# Mutating a minibinder against a bacterial cysteine methyltransferase

Target, a bacterial cysteine methyltransferase: MDRAQFYKEVYSITKEIPYGNVFTYGKIAQLIGNPQYSRMVGQALSYAPKEEDLPCHRVVNSQGRLVPSWQKQKELLEKEGITFKRNGCVNMSKHLWDITGSLTSTIGISPTSATWQ

Starting minibinder: QSEEKLSARERILRRYKRNAERRLANPEEYRALKAQGADDEDDDADPDEELLEMARDLRILRRVLR

Co-folded model of the target and the binder:
């Protein structure tokens, strides 16, 4: 997969992160099939076309750390109801996008919420 | 119809299923790939925890996605 195709895949996945959820650079890289390239995911998002209006603010690191130089990111996430731990990281147990979550509802099994486990 | 043109999220789930099957069939390959990115702050997740998560998710995905 060349760099241009990788960037397109990053944008395609990022576009699908639901309002009120976050995802991670590592999970995007894993979904693309190149788990070694989470840094390149961050690079791709930094070049995201502004006209695409992609929810890049919903992508954080595995610990929930925001982009340090992007002050508005926290405000954007707070508007979506995302909560933060004392160290300034996203509460990942509550807000990490579970891409299989809708499937458990489809088969009649309620997913375990972060507030219960 | 709608099944012939998969939604973007369904395409993501089918890709995840395919990747998880590959990684569980060859866990050492996955550990090696993760080690290549080990100095990346965004890639500090334990690969064995990730493999366990994939195994759990595959049980769901195999029932739904065929």
């Amino acid at each position: 997969m060349d760099r241009a195709q990788f960037y397109k895949e990053v944008y395609s996945i990022t576009k699908e992160i639901p309002y009120g959820n976050v995802f991670t650079y590592g999970k995007i890289a894993q979904l693309i099939g190149n788990p070694q390239y989470s840094r390149m995911v961050g690079q791709a998002l930094s070049y995201a076309p502004k006209e695409e209006d992609l929810p890049c603010h919903r992508v954080v690191n595995s610990q929930g750390r925001l982009v340090p130089s992007w002050q508005k990111q926290k405000e954007l996430l707070e508007k979506e109801g995302i909560t933060f731990k004392r160290n300034g990281c996203v509460n990942m147990s509550k807000h990490l996008w579970d891409i299989t979550g809708s499937l458990t509802s489809t088969i009649g099994i309620s997913p375990t919420s972060a507030t219960w486990q | 119809q709608s099944e012939e043109k998969l939604s973007a999220r369904e395409r993501i789930l089918r890709r995840y299923k395919r990747n998880a099957e590959r990684r569980l069939a060859n866990p050492e390959e996955y550990r090696a790939l993760k080690a290549q990115g080990a100095d990346d702050e965004d890639d500090d997740a334990d690969p064995d925890e990730e493999l366990l998560e994939m195994a759990r998710d595959l049980r769901i995905l195999r029932r739904v996605l065929r």

All structures and binding effects here were predicted by computer and assessed at the interface, not measured.

## Trial 1: E41->A + V64->H

Following E41->A + V64->H, the binder was predicted to hold the target more tightly. On helix 3, V64 had rested against target L103; histidine kept that contact and added a hydrogen bond to its backbone, which a valine side chain cannot make. In the binder's loop, A41 gave up marginal contacts with target N61 and R65, and D40 lost a hydrogen bond to the backbone of target R39. Either mutation may have supplied the gain, and both were carried forward as the parent, the design to beat.

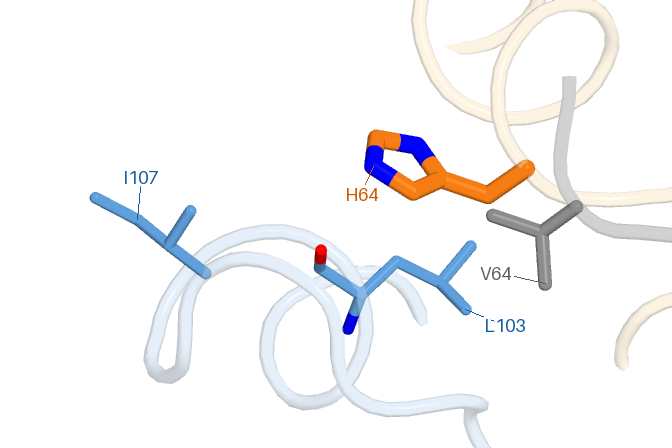
V64->H near target L103 and I107, with the old side chain gray, the new one orange and target residues blue. Each close-up shows one of several predicted models, with close polar atoms joined by dashes; some don't hold up in repeat predictions, and the text doesn't count them.

## Trial 2: D43->S + E53->W

Predicted binding strength for the D43->S + E53->W variant was far lower than for the parent. Loop residue D43 had hydrogen-bonded to target S38, and E53 on helix 3 had formed a salt bridge with target K27. Neither replacement kept a lasting contact. Bulky, uncharged tryptophan may be a poor substitute for an acid facing that lysine, though its effect was not isolated.

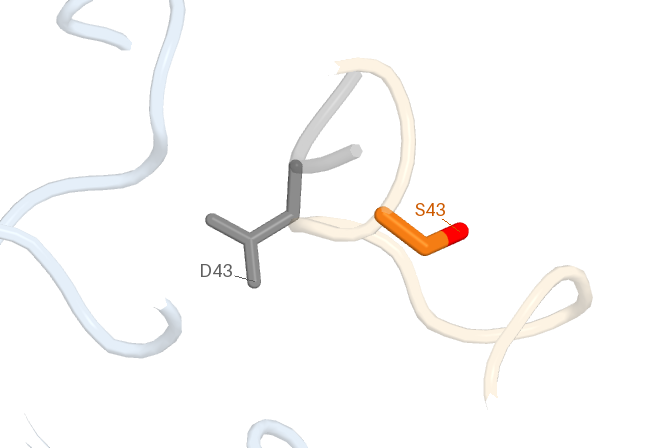
D43->S, with the old binder overlaid on the new pose and no target residue near enough to draw.

## Trial 3: R9->N + N19->Y + D43->T

When R9->N + N19->Y + D43->T was applied, modelled binding fell sharply. On helix 1, N9 lost arginine's salt bridge and hydrogen bond to target E16. Y19 lay against target Q30 and P35, replacing asparagine's hydrogen bonds to the backbone of target Q30 and L31, while T43 let go of target S38. The pose shifted, perhaps to accommodate the tyrosine ring, and binder R23 and Y30 came off target P35.

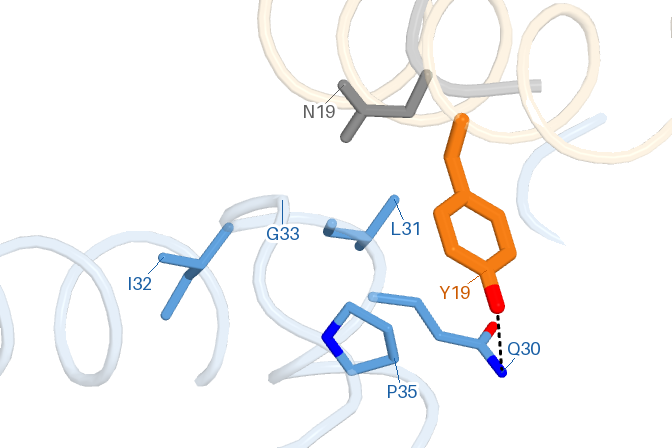
N19->Y among target Q30, L31, I32, G33 and P35.

## Trial 4: S2->P + D39->G

Following S2->P + D39->G, the design was expected to bind about as tightly as the parent, which stayed in place. Neither loop position had engaged the target consistently, and G39 only grazed target R39, so there was probably little to lose.

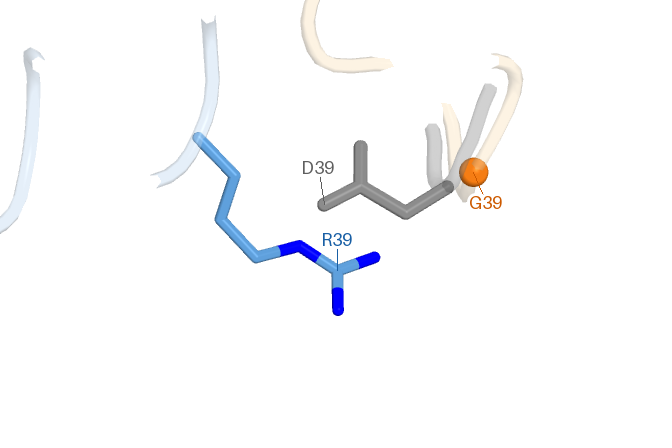
D39->G beside target R39.

## Trial 5: R9->E + E10->R

Computed binding strength for R9->E + E10->R seemed level with the parent. Reversing the charge at position 9 traded its bonds to target E16 for a hydrogen bond to target S102, while position 10 stayed out of the interface. Binder K5 took up a salt bridge with target E16, which may have compensated. H64 lost its hydrogen bond to target L103.

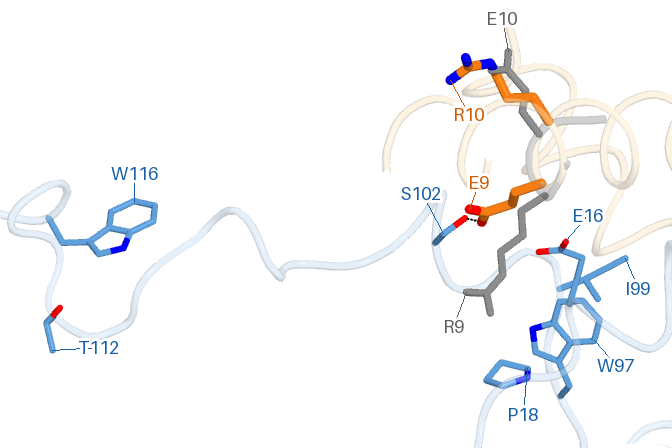
R9->E + E10->R, with target residues including E16, W97 and S102.

## Trial 6: I12->V + L13->E + E53->L

With I12->V + L13->E + E53->L applied, predicted binding dropped steeply. In the parent, I12 nestled against target I13, E16 and L31, L13 met target I99 and L103, and E53 paired with target K27. The variant could not be placed reliably, so its contacts are unknown. Trimming and charging helix 1's hydrophobic face while removing an acid from helix 3 may have been too much at once.

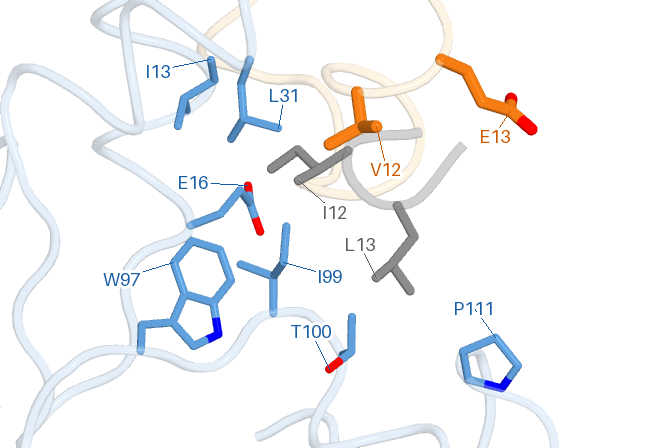
I12->V + L13->E overlaid on the parent's pose, with target residues including I13, E16, L31 and I99.

## Trial 7: K5->L + R9->S

Following K5->L + R9->S, the binder was predicted to bind much less tightly. Position 5 on helix 1 had no stable partner before or after, and S9 lost arginine's bonds to target E16. On helix 3, I60 left target T104 and H64 lost its hydrogen bond to target L103. Since R9 had been replaced without evident cost in trial 5, its loss alone does not explain so large a drop.

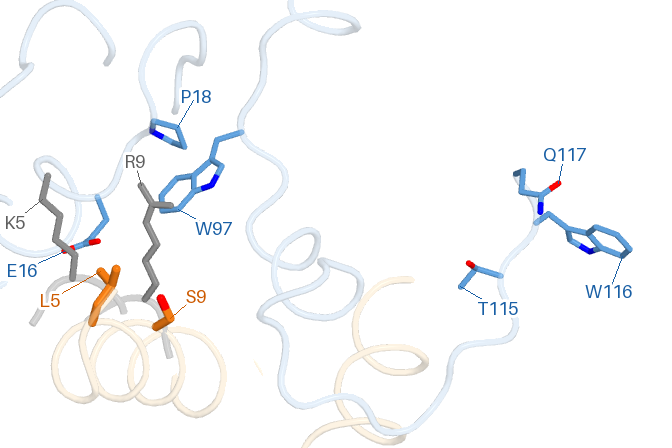
K5->L + R9->S, with target residues including E16, P18 and W97.

## Trial 8: L13->K + R23->A

Modelled affinity for L13->K + R23->A was about equal to the parent's. K13 lost target I99 but still touched target L103 and hydrogen-bonded to target S102; lysine's long carbon chain can partly stand in for leucine. Further along helix 1, A23 gave up arginine's contacts with target G33 and P35. Binder N19 possibly filled in, reaching target G33 and moving a hydrogen bond from the backbone of target Q30 to that of I32.

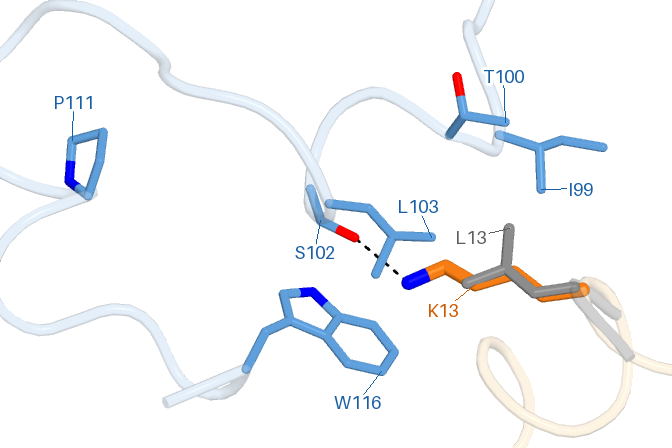
L13->K, with target residues including I99, S102 and L103.

## Trial 9: R9->A + R23->L + E53->D

When R9->A + R23->L + E53->D went in, computed binding stayed roughly flat. A9 only brushed target E16, L23 kept target P35 without the hydrogen bond to target G33, and the shorter D53 lost the bridge to target K27. Binder Y16 hydrogen-bonded to that lysine instead, and N19 rearranged as in trial 8. These gains may have offset the losses, which included I12 and R15 leaving target L31.

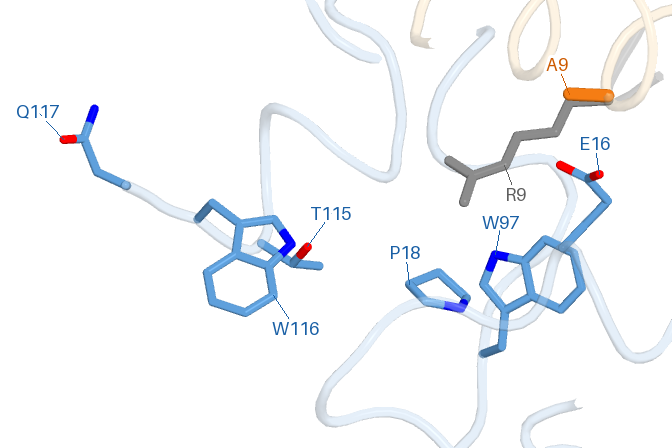
R9->A, with target residues including E16, P18 and W97.

## Trial 10: R15->V + E53->D

Predicted binding strength for R15->V + E53->D was lower than for the parent. R15 on helix 1 had done two jobs, pairing with target E9 and leaning on target L31. Short, neutral valine managed only a faint touch on that leucine. Binder A8, I12 and N19 also lost contacts, with target E16, L31 and Q30 respectively. Because D53 kept the bridge to target K27 here, R15->V is the likelier cause.

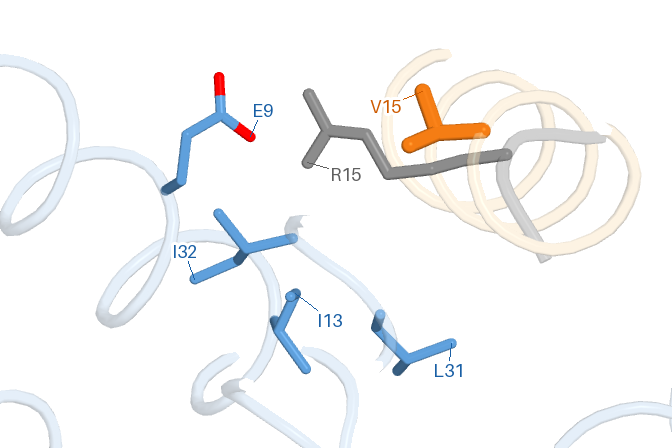
R15->V near target E9, I13, L31 and I32.

## Trial 11: K5->S + R15->H + D57->K

Once K5->S + R15->H + D57->K was applied, expected binding went far down. No trustworthy pose emerged, leaving only the parent's contacts to reason from. K5 had no regular partner, while D57 on helix 3 sat against target T100 and near the like charge of target D98. Lysine there looks attractive on paper, but it did not rescue this combination. Histidine, shorter and mostly neutral, probably could not replace R15's salt bridge to target E9.

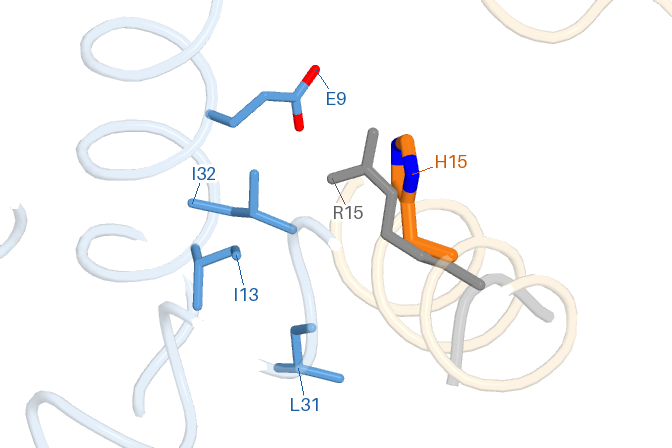
R15->H near target E9, I13, L31 and I32.

## Trial 12: R23->F + E28->A + G37->A

Following R23->F + E28->A + G37->A, the binder was predicted to bind more tightly. F23 gave up arginine's hydrogen bond to the backbone of target G33 and covered target G33 and P35; glycine and proline offer a surface well suited to an aromatic ring. Neighboring binder R22 took over the hydrogen bond. N19 also reached target G33, although it lost its bond to target Q30.

On helix 2, A37 settled against target Q36, which glycine had hardly reached, while position 28 remained outside the interface. Alanine may also steady the helix. No mutation can be credited alone, and all three were carried into the new parent.

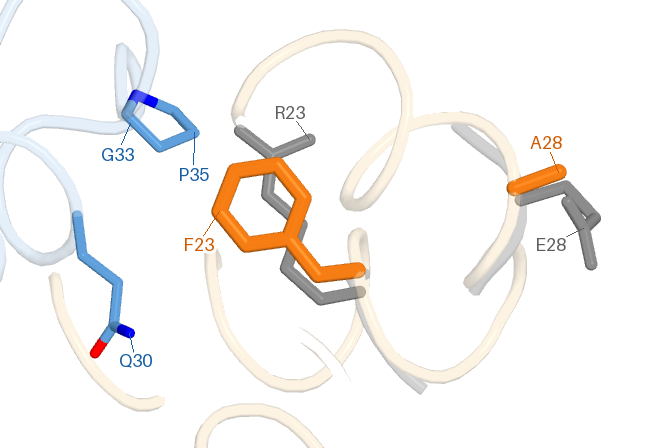
R23->F + E28->A, with target Q30, G33 and P35.

## Trial 13: D40->E + D43->G

Computed affinity for D40->E + D43->G seemed level with the new parent. Position 40 swapped a glancing contact with target R39 for one with target N61. G43 lost the hydrogen bond to target S38, but binder D42 gained one to the backbone of target G26. Glycine's flexibility may have let the loop adjust in a way that serine and threonine had not.

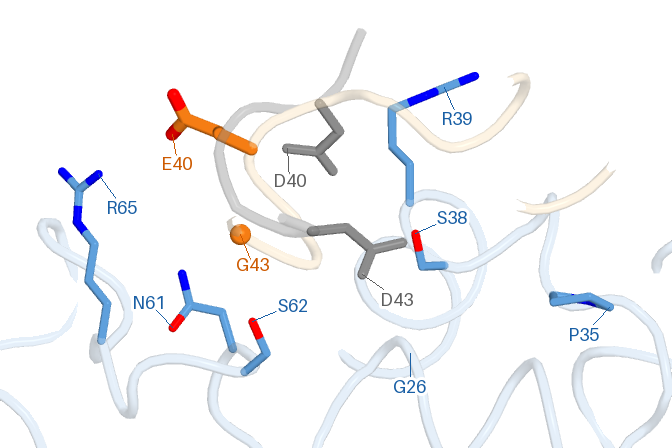
D40->E + D43->G, with target residues including G26, S38, R39 and N61.

## Trial 14: K5->L + A38->G + E49->D

With K5->L + A38->G + E49->D applied, predicted binding hardly moved. L5 lost lysine's slight contacts with target K15 and E16, while position 38 on helix 2 and position 49 on helix 3 remained uninvolved. Binder I12 slipped off target L31, and binder Q36 off target Q36. K5->L was tolerated here, suggesting that it did not cause trial 7's drop by itself.

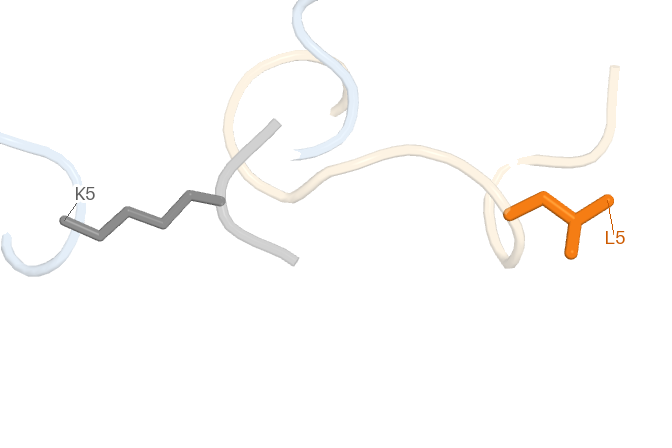
K5->L, with the old binder overlaid on the new pose and no target residue within drawing range.

## Trial 15: L13->E + L33->T + D42->V

Following L13->E + L33->T + D42->V, the design was expected to bind less tightly. E13 kept target L103 but lost target I99, and T33 on helix 2 kept target Q36 but lost target P35. In the loop, V42 moved to target Y25 and S38, giving up the hydrogen bond from D42's backbone to target N61. Binder Y16 and K34 also left target L31 and P35, respectively. Polar substitutions at two hydrophobic patches plausibly hurt, though the loop change may have contributed.

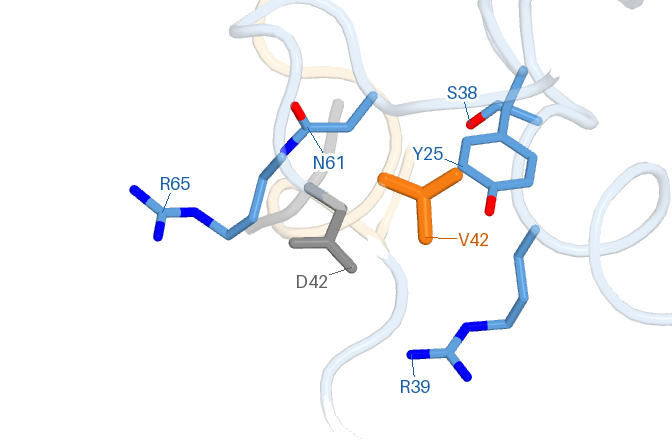
D42->V among target Y25, S38, R39, N61 and R65.

## Trial 16: L13->F + F23->W

Modelled binding strength for L13->F + F23->W was close to the parent's. F13 touched target I99 and L103 as leucine had, and W23 extended from target G33 and P35 onto Q30. However, binder I12 lost target L31, and N19 lost its contacts with target L31 and G33. The larger rings may have gained surface at their neighbors' expense.

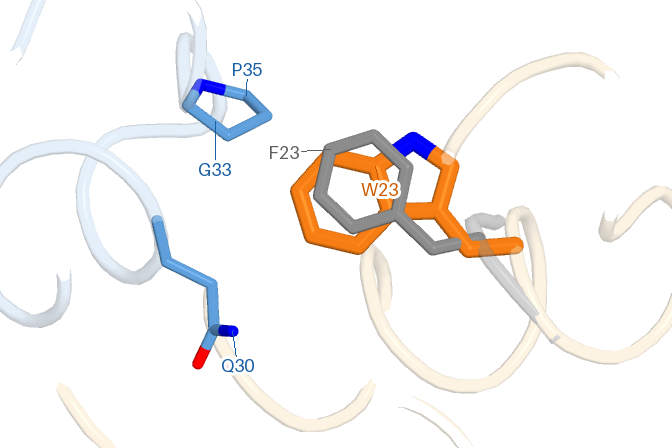
F23->W beside target Q30, G33 and P35.

## Trial 17: A8->P + D43->G + R66->Q

When A8->P + D43->G + R66->Q was applied, computed binding stayed about the same. P8 on helix 1 kept alanine's contact with target E16, and terminal position 66 remained unengaged. G43 released target S38 and only skimmed target N61 and S62. As in trial 13, binder D42 bonded to the backbone of target G26, and this time A41 also met target Y25, again suggesting an adaptable loop.

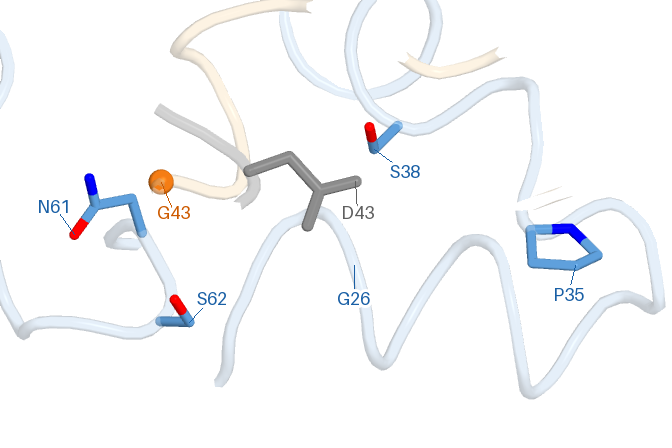
D43->G among target G26, P35, S38, N61 and S62.

## The final design and what this target wants

The best design by predicted binding came from trial 12 and carried R23->F + E28->A + G37->A + E41->A + V64->H relative to the start.

Final sequence: QSEEKLSARERILRRYKRNAERFLANPAEYRALKAQAADDADDDADPDEELLEMARDLRILRRHLR

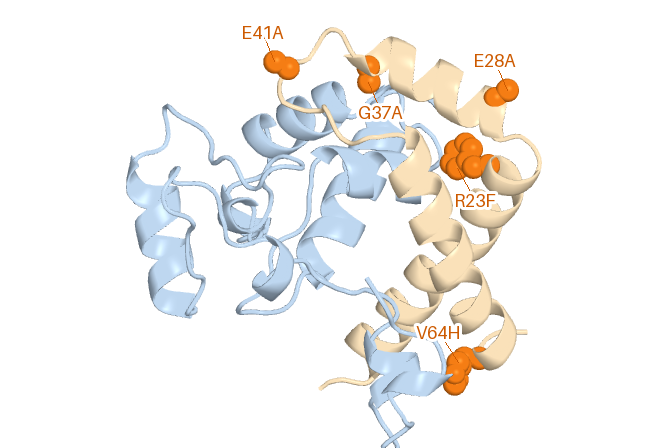
The final complex, with the target pale blue, the binder pale orange and side chains that differ from the start as orange spheres.

On helix 1, the predictions favored hydrophobic I12, L13 and Y16 over the patch formed by target I13, L31, I99 and L103, plus a long positive side chain at 15 for target E9. Position 13 accepted phenylalanine or lysine. Position 9 was ambiguous: variants with glutamate or alanine held level, while those with asparagine or serine fell sharply.

Around target Q30 to Q36, they favored backbone hydrogen bonds from binder N19 and R22, alongside close packing by F23, Y30, L33 and A37. The binder's acidic loop, D42 to D44, supplied hydrogen bonds to target S38 and N61 to Q63, and tolerated glycine at 43. On helix 3, the preferred pattern was an acid at 53 near target K27, with I60, L61 and H64 covering target T100, L103 and T104.

The predictions argued against replacing R15, putting glutamate at 13 or making 53 hydrophobic, each of which recurred only in poorer variants. Tyrosine at 19, threonine at 33, valine at 42, serine or threonine at 43 and lysine at 57 are more tentative warnings, since each appeared just once and alongside other mutations.